Scientist: What surface does this minibinder cover?

Colleague: A mostly helical face of the Nocardia transcriptional repressor smtB homolog, with hydrophobic side chains bordered by charged ones. The structures and binding effects described here are all predictions, not measurements.

Scientist: The target sequence is: MGEPQSTKGSPVQRGQLALRGVDIRAWARRFDLLSDPGRLEILLCLHRCPGITVGELAAATGRTENSISQALRVLRHENFITSTRMGRAVANHLDDPIIHEVLHNIGATHD

The starting binder is: MEAIRELLEGLENMVKKAKAKGNKMLFEFAMSLAQVFQKYFAESEEEKELFDEAMARFDEIFNS

Each step is compared with the baseline, the best design so far. What does L7Y/K17Y/Y40F do?

Colleague: Predicted affinity decreases sharply, leaving no reliable pose. In the baseline, binder Leu7 touches target Ile24 and Phe31, Lys17 forms a salt bridge with target Asp32, and Tyr40 hydrogen-bonds to target Glu101. The replacements crowd the first site and remove the charge and hydroxyl from the others, but their effects can't be separated.

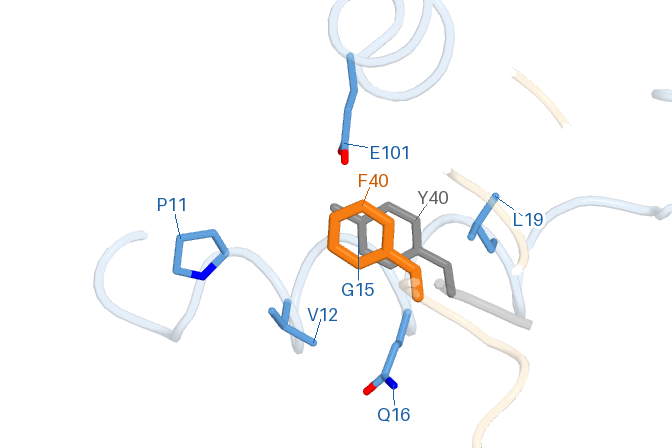
Y40F overlaid on the earlier pose near Leu19 and Glu101, with the old side chain gray, the new one orange and target residues blue. Dashes in these pictures mark polar contacts in a single prediction; the text follows the consensus of the predictions, so the two can differ.

Scientist: What about L7V?

Colleague: The predicted effect is neutral. Valine, in the binder's first helix, still reaches target Ile24 and Phe31, so a slightly smaller hydrophobic side chain seems sufficient. The baseline keeps leucine.

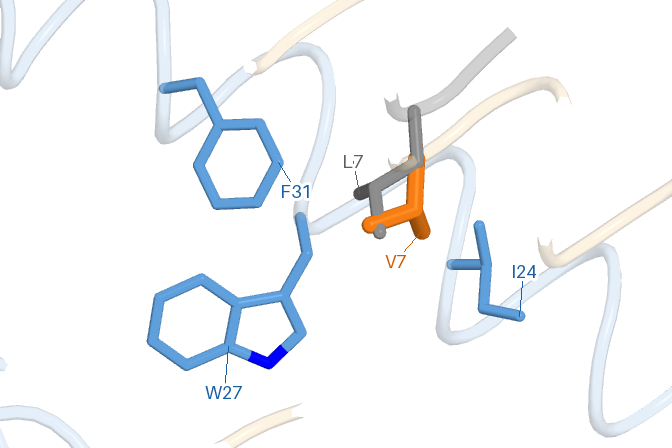
L7V beside target Ile24, Trp27 and Phe31.

Scientist: And E28I/F29W/F41M, in the second helix?

Colleague: That is predicted to weaken binding greatly, with no dependable pose. Binder Phe29 normally nestles among target Leu34, Leu40, Val102, Leu103 and Ile106, where tryptophan may be too large. But Glu28, grazing target Ile106, and Phe41, against target Leu19 and Ile24, change too.

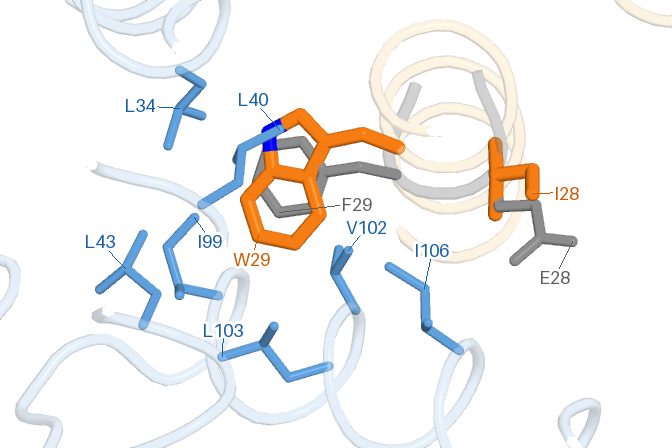
F29W and E28I near target Leu34, Leu40, Val102 and Ile106.

Scientist: How does L7Y fare alone?

Colleague: It is predicted to be harmful. Tyrosine keeps target Ile24 and Phe31 and adds Trp27, yet binder Lys21 loses target Pro37 and binder Phe41 loses Ile24. The bulky ring may shift the whole binder.

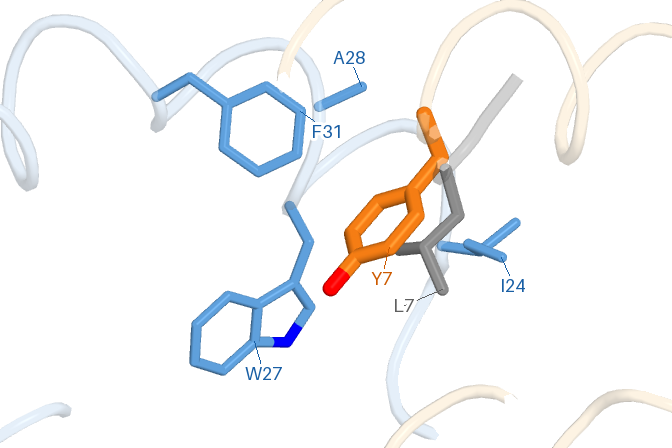
L7Y among target Ile24, Trp27, Ala28 and Phe31.

Scientist: What happens with L11Y/E28Q?

Colleague: The predicted effect is strongly negative, and the binder's placement becomes uncertain. Its Leu11 rests against target Phe31 in the baseline, while Glu28 only brushes target Ile106. Crowding at Phe31 is plausible, though neither change is isolated.

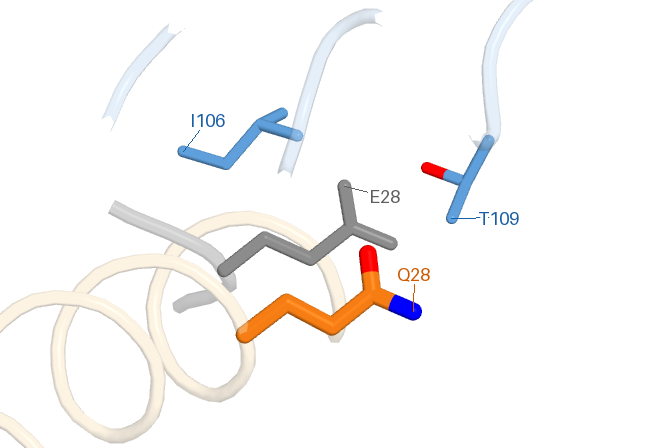
E28Q near target Ile106 and Thr109.

Scientist: And K17M/K39H/Y40L?

Colleague: This is predicted to diminish binding severely, again without a trustworthy pose. It removes the binder lysines that pair with target Asp32 and Glu101, plus the tyrosine hydroxyl bonded to Glu101. Those acids probably need polar partners, but no single change can be blamed.

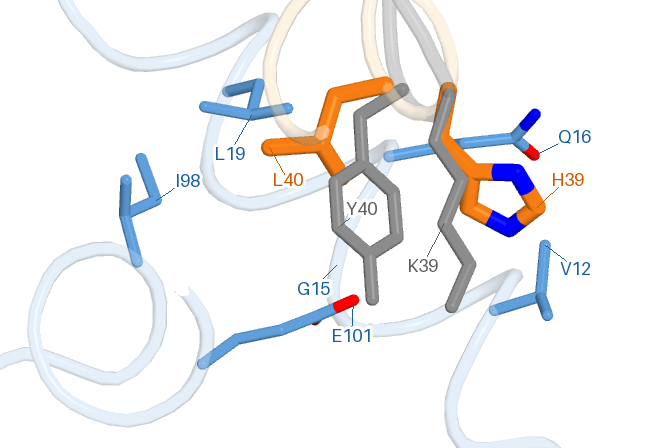
Y40L and K39H overlaid on the earlier pose near target Leu19, Ile98 and Glu101.

Scientist: What does A3P do?

Colleague: Predicted affinity increases, so this becomes the baseline. Proline touches target Ile24 just as alanine does, so the contacts don't explain the gain. Proline is often accommodated in a helix's first turn and may steady this end of the binder.

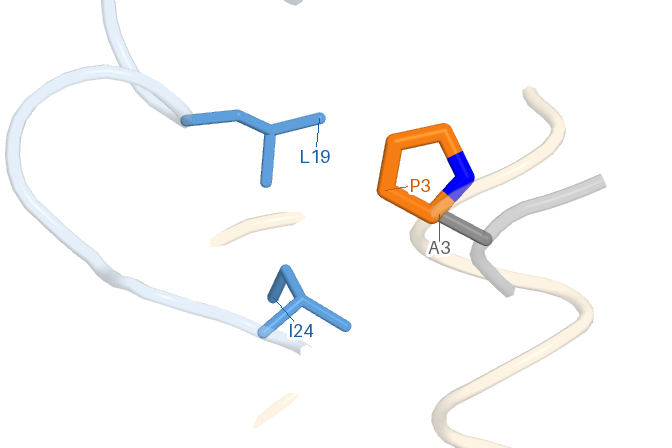
A3P beside target Leu19 and Ile24.

Scientist: How about M25L/L33A?

Colleague: The pair is predicted to strengthen binding, and both changes carry forward. Binder residue 25 keeps target Leu40 and trades Leu44 for Glu41, while Ala33 retains target Phe31 and Val102. Elsewhere, binder Pro3 gains target Arg25, Leu7 gains Trp27, and Phe29 gains Phe31. A smaller residue 33 may let the helices settle closer, though the credit belongs to the pair.

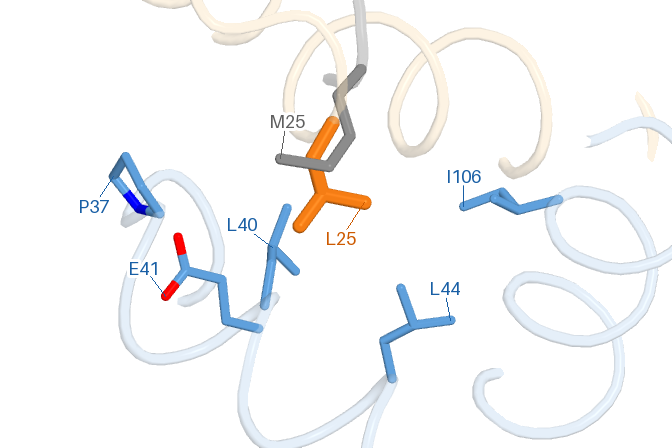
M25L near target Leu40, Glu41 and Leu44.

Scientist: And L26M?

Colleague: It is predicted to be harmless, with no clear gain, so the baseline stands. The longer methionine keeps target Ser35 and Leu40 and extends to Asp36 and Pro37. Binder Met14 gains target Leu34 and Leu25 regains Leu44, but binder Asn23 loses Pro37, perhaps offsetting these additions.

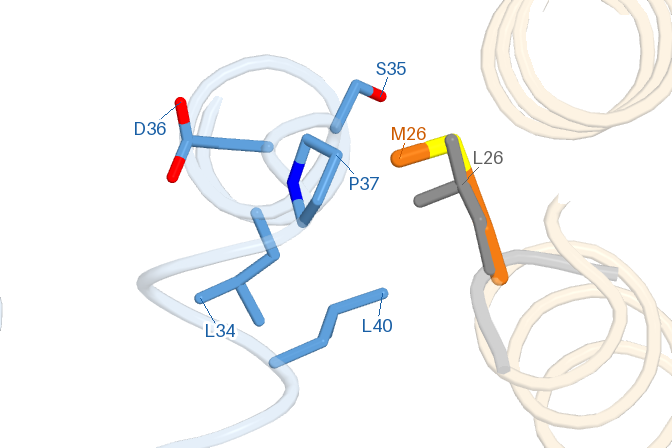
L26M alongside target Ser35, Asp36, Pro37 and Leu40.

Scientist: What does E6Q do in the first helix?

Colleague: Predicted affinity holds steady. The binder's salt bridge to target Arg25 becomes a hydrogen bond, suggesting that the charge is dispensable. Glutamate stays.

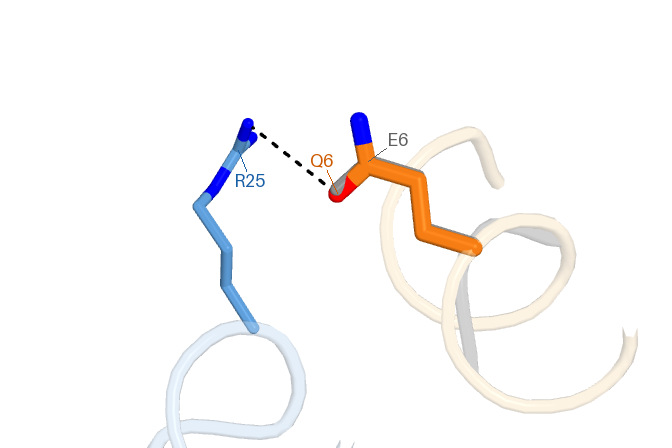
E6Q beside target Arg25.

Scientist: And E6D?

Colleague: The predicted effect is again neutral, and the change isn't kept. The shorter aspartate only skims target Arg25 and Ala28. Since even this is tolerated, the salt bridge probably contributes little.

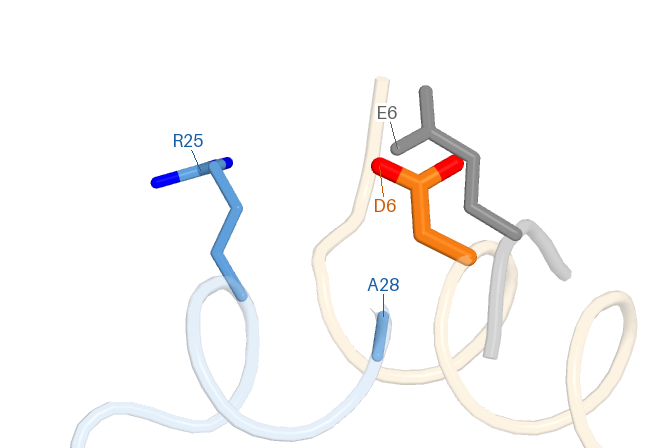
E6D near target Arg25 and Ala28.

Scientist: What comes of P3A/L7A/A56E?

Colleague: Predicted affinity decreases. Binder Ala3 still meets target Ile24 and Arg25, but Ala7 loses Trp27 and scarcely reaches Ile24 and Phe31. Residue 56, in the third helix, has no consistent target contact either way. Binder Met14 gains target Leu34 and Phe41 gains Ile98, yet undoing the proline and shrinking residue 7 may both cost more.

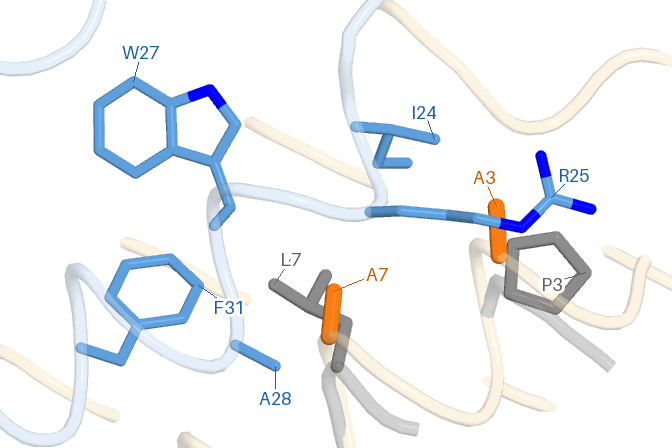
L7A and P3A near target Ile24, Arg25, Trp27 and Phe31.

Scientist: And L7R/L11K?

Colleague: It is predicted to be very harmful, and no convincing pose emerges. Both binder leucines cover target Phe31, with Leu7 also against Ile24 and Trp27. Burying charges on that hydrophobic patch is probably costly.

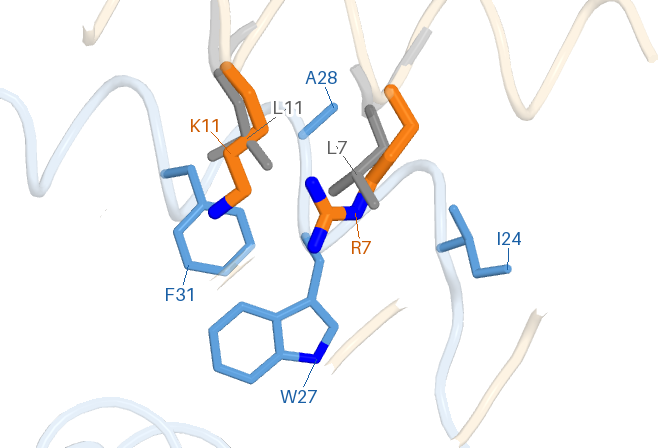
L7R and L11K overlaid on the earlier pose near target Ile24, Trp27 and Phe31.

Scientist: What about G10A/L26M/Y40R?

Colleague: Together they are predicted to boost binding, giving a new baseline. Binder Ala10 meets target Ala28, where glycine makes no lasting contact, and alanine also favors a helix. Met26 adds target Pro37. Arg40 replaces tyrosine's hydrogen bond to target Glu101 with a salt bridge and leans on Ile98. Since L26M alone is neutral, the gain may come from the other changes or from the combination.

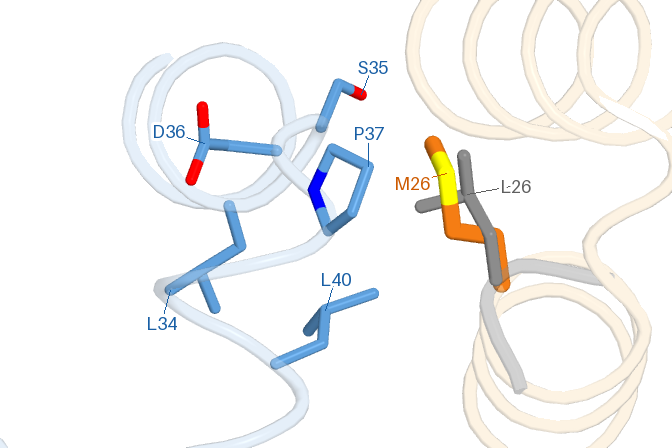
L26M near target Ser35, Pro37 and Leu40.

Scientist: How does I4V/F41H/E43D fare?

Colleague: Predicted affinity is essentially unchanged, so the baseline stays. Binder residue 4 still just grazes target Arg20 and Ile24. His41 keeps the backbone hydrogen bond to Arg20 but loses target Ile98, while Asp43, in a binder loop, gains a salt bridge to Arg20. These effects may cancel, or all be small.

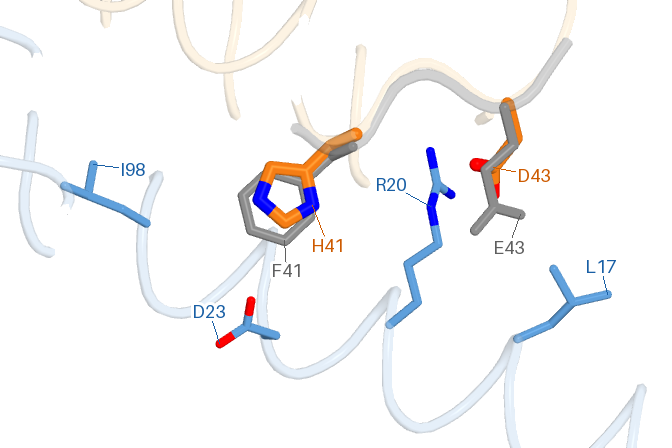
F41H and E43D near target Arg20 and Ile98.

Scientist: And E43D/E47D?

Colleague: That is predicted to leave binding about the same, and isn't adopted. Binder Asp43 forms a salt bridge to target Arg20, while shortening residue 47 in the third helix breaks its own. Binder Phe41's backbone bond to Arg20 also goes. The arginine seems simply to swap acidic partners.

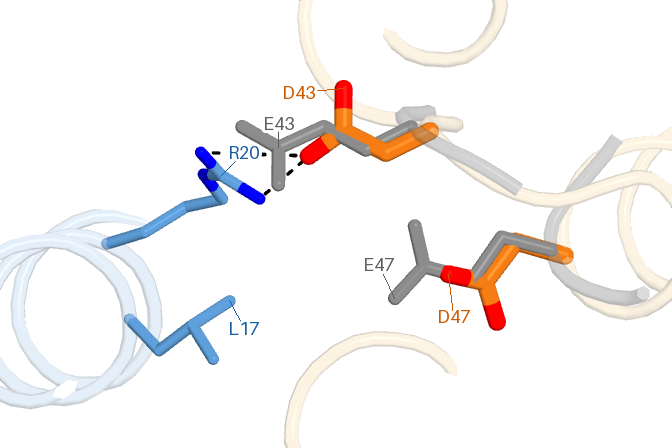
E43D and E47D near target Leu17 and Arg20.

Scientist: Which design is best overall?

Colleague: The one carrying A3P/G10A/M25L/L26M/L33A/Y40R. Its predicted affinity is far above the start's, and its modelled interface is confident.

Its sequence is: MEPIRELLEALENMVKKAKAKGNKLMFEFAMSAAQVFQKRFAESEEEKELFDEAMARFDEIFNS

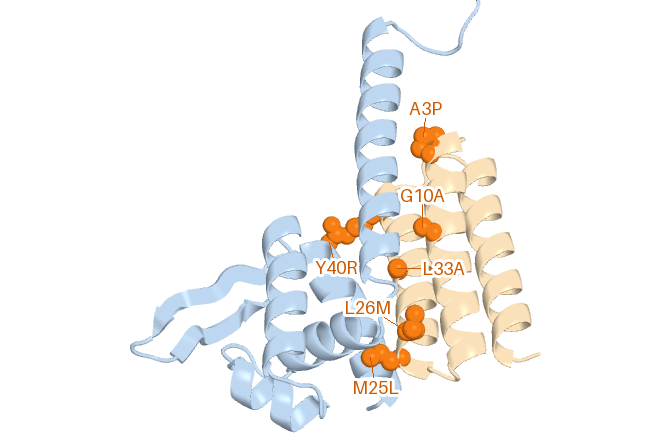
The final complex, with the target pale blue, the binder pale orange and side chains that differ from the start as orange spheres.

Scientist: So what does this target want from a binder?

Colleague: The predictions favor a close hydrophobic fit around target Phe31, supplied by binder Leu7, Leu11, Met14, Phe29, Ala33 and Phe37. Position 7 suits leucine or valine, and Phe29 also fills the pocket by target Leu34, Leu40 and Val102. Proline at binder position 3 is favored on its own. Leu25 with Ala33, and Ala10 with Met26 and Arg40, are supported as groups.

At the rim, the favored design sets binder Lys39 and Arg40 against target Glu101, Lys17 by target Ser35, and an acid near target Arg20, while binder position 6 tolerates different polar side chains. The predictions argue against tyrosine at position 7. Less certainly, because those changes come in combinations, they also disfavor alanine at 7, charges at 7 and 11, larger rings at 11 or 29, and stripping the polar groups from 17, 39 and 40.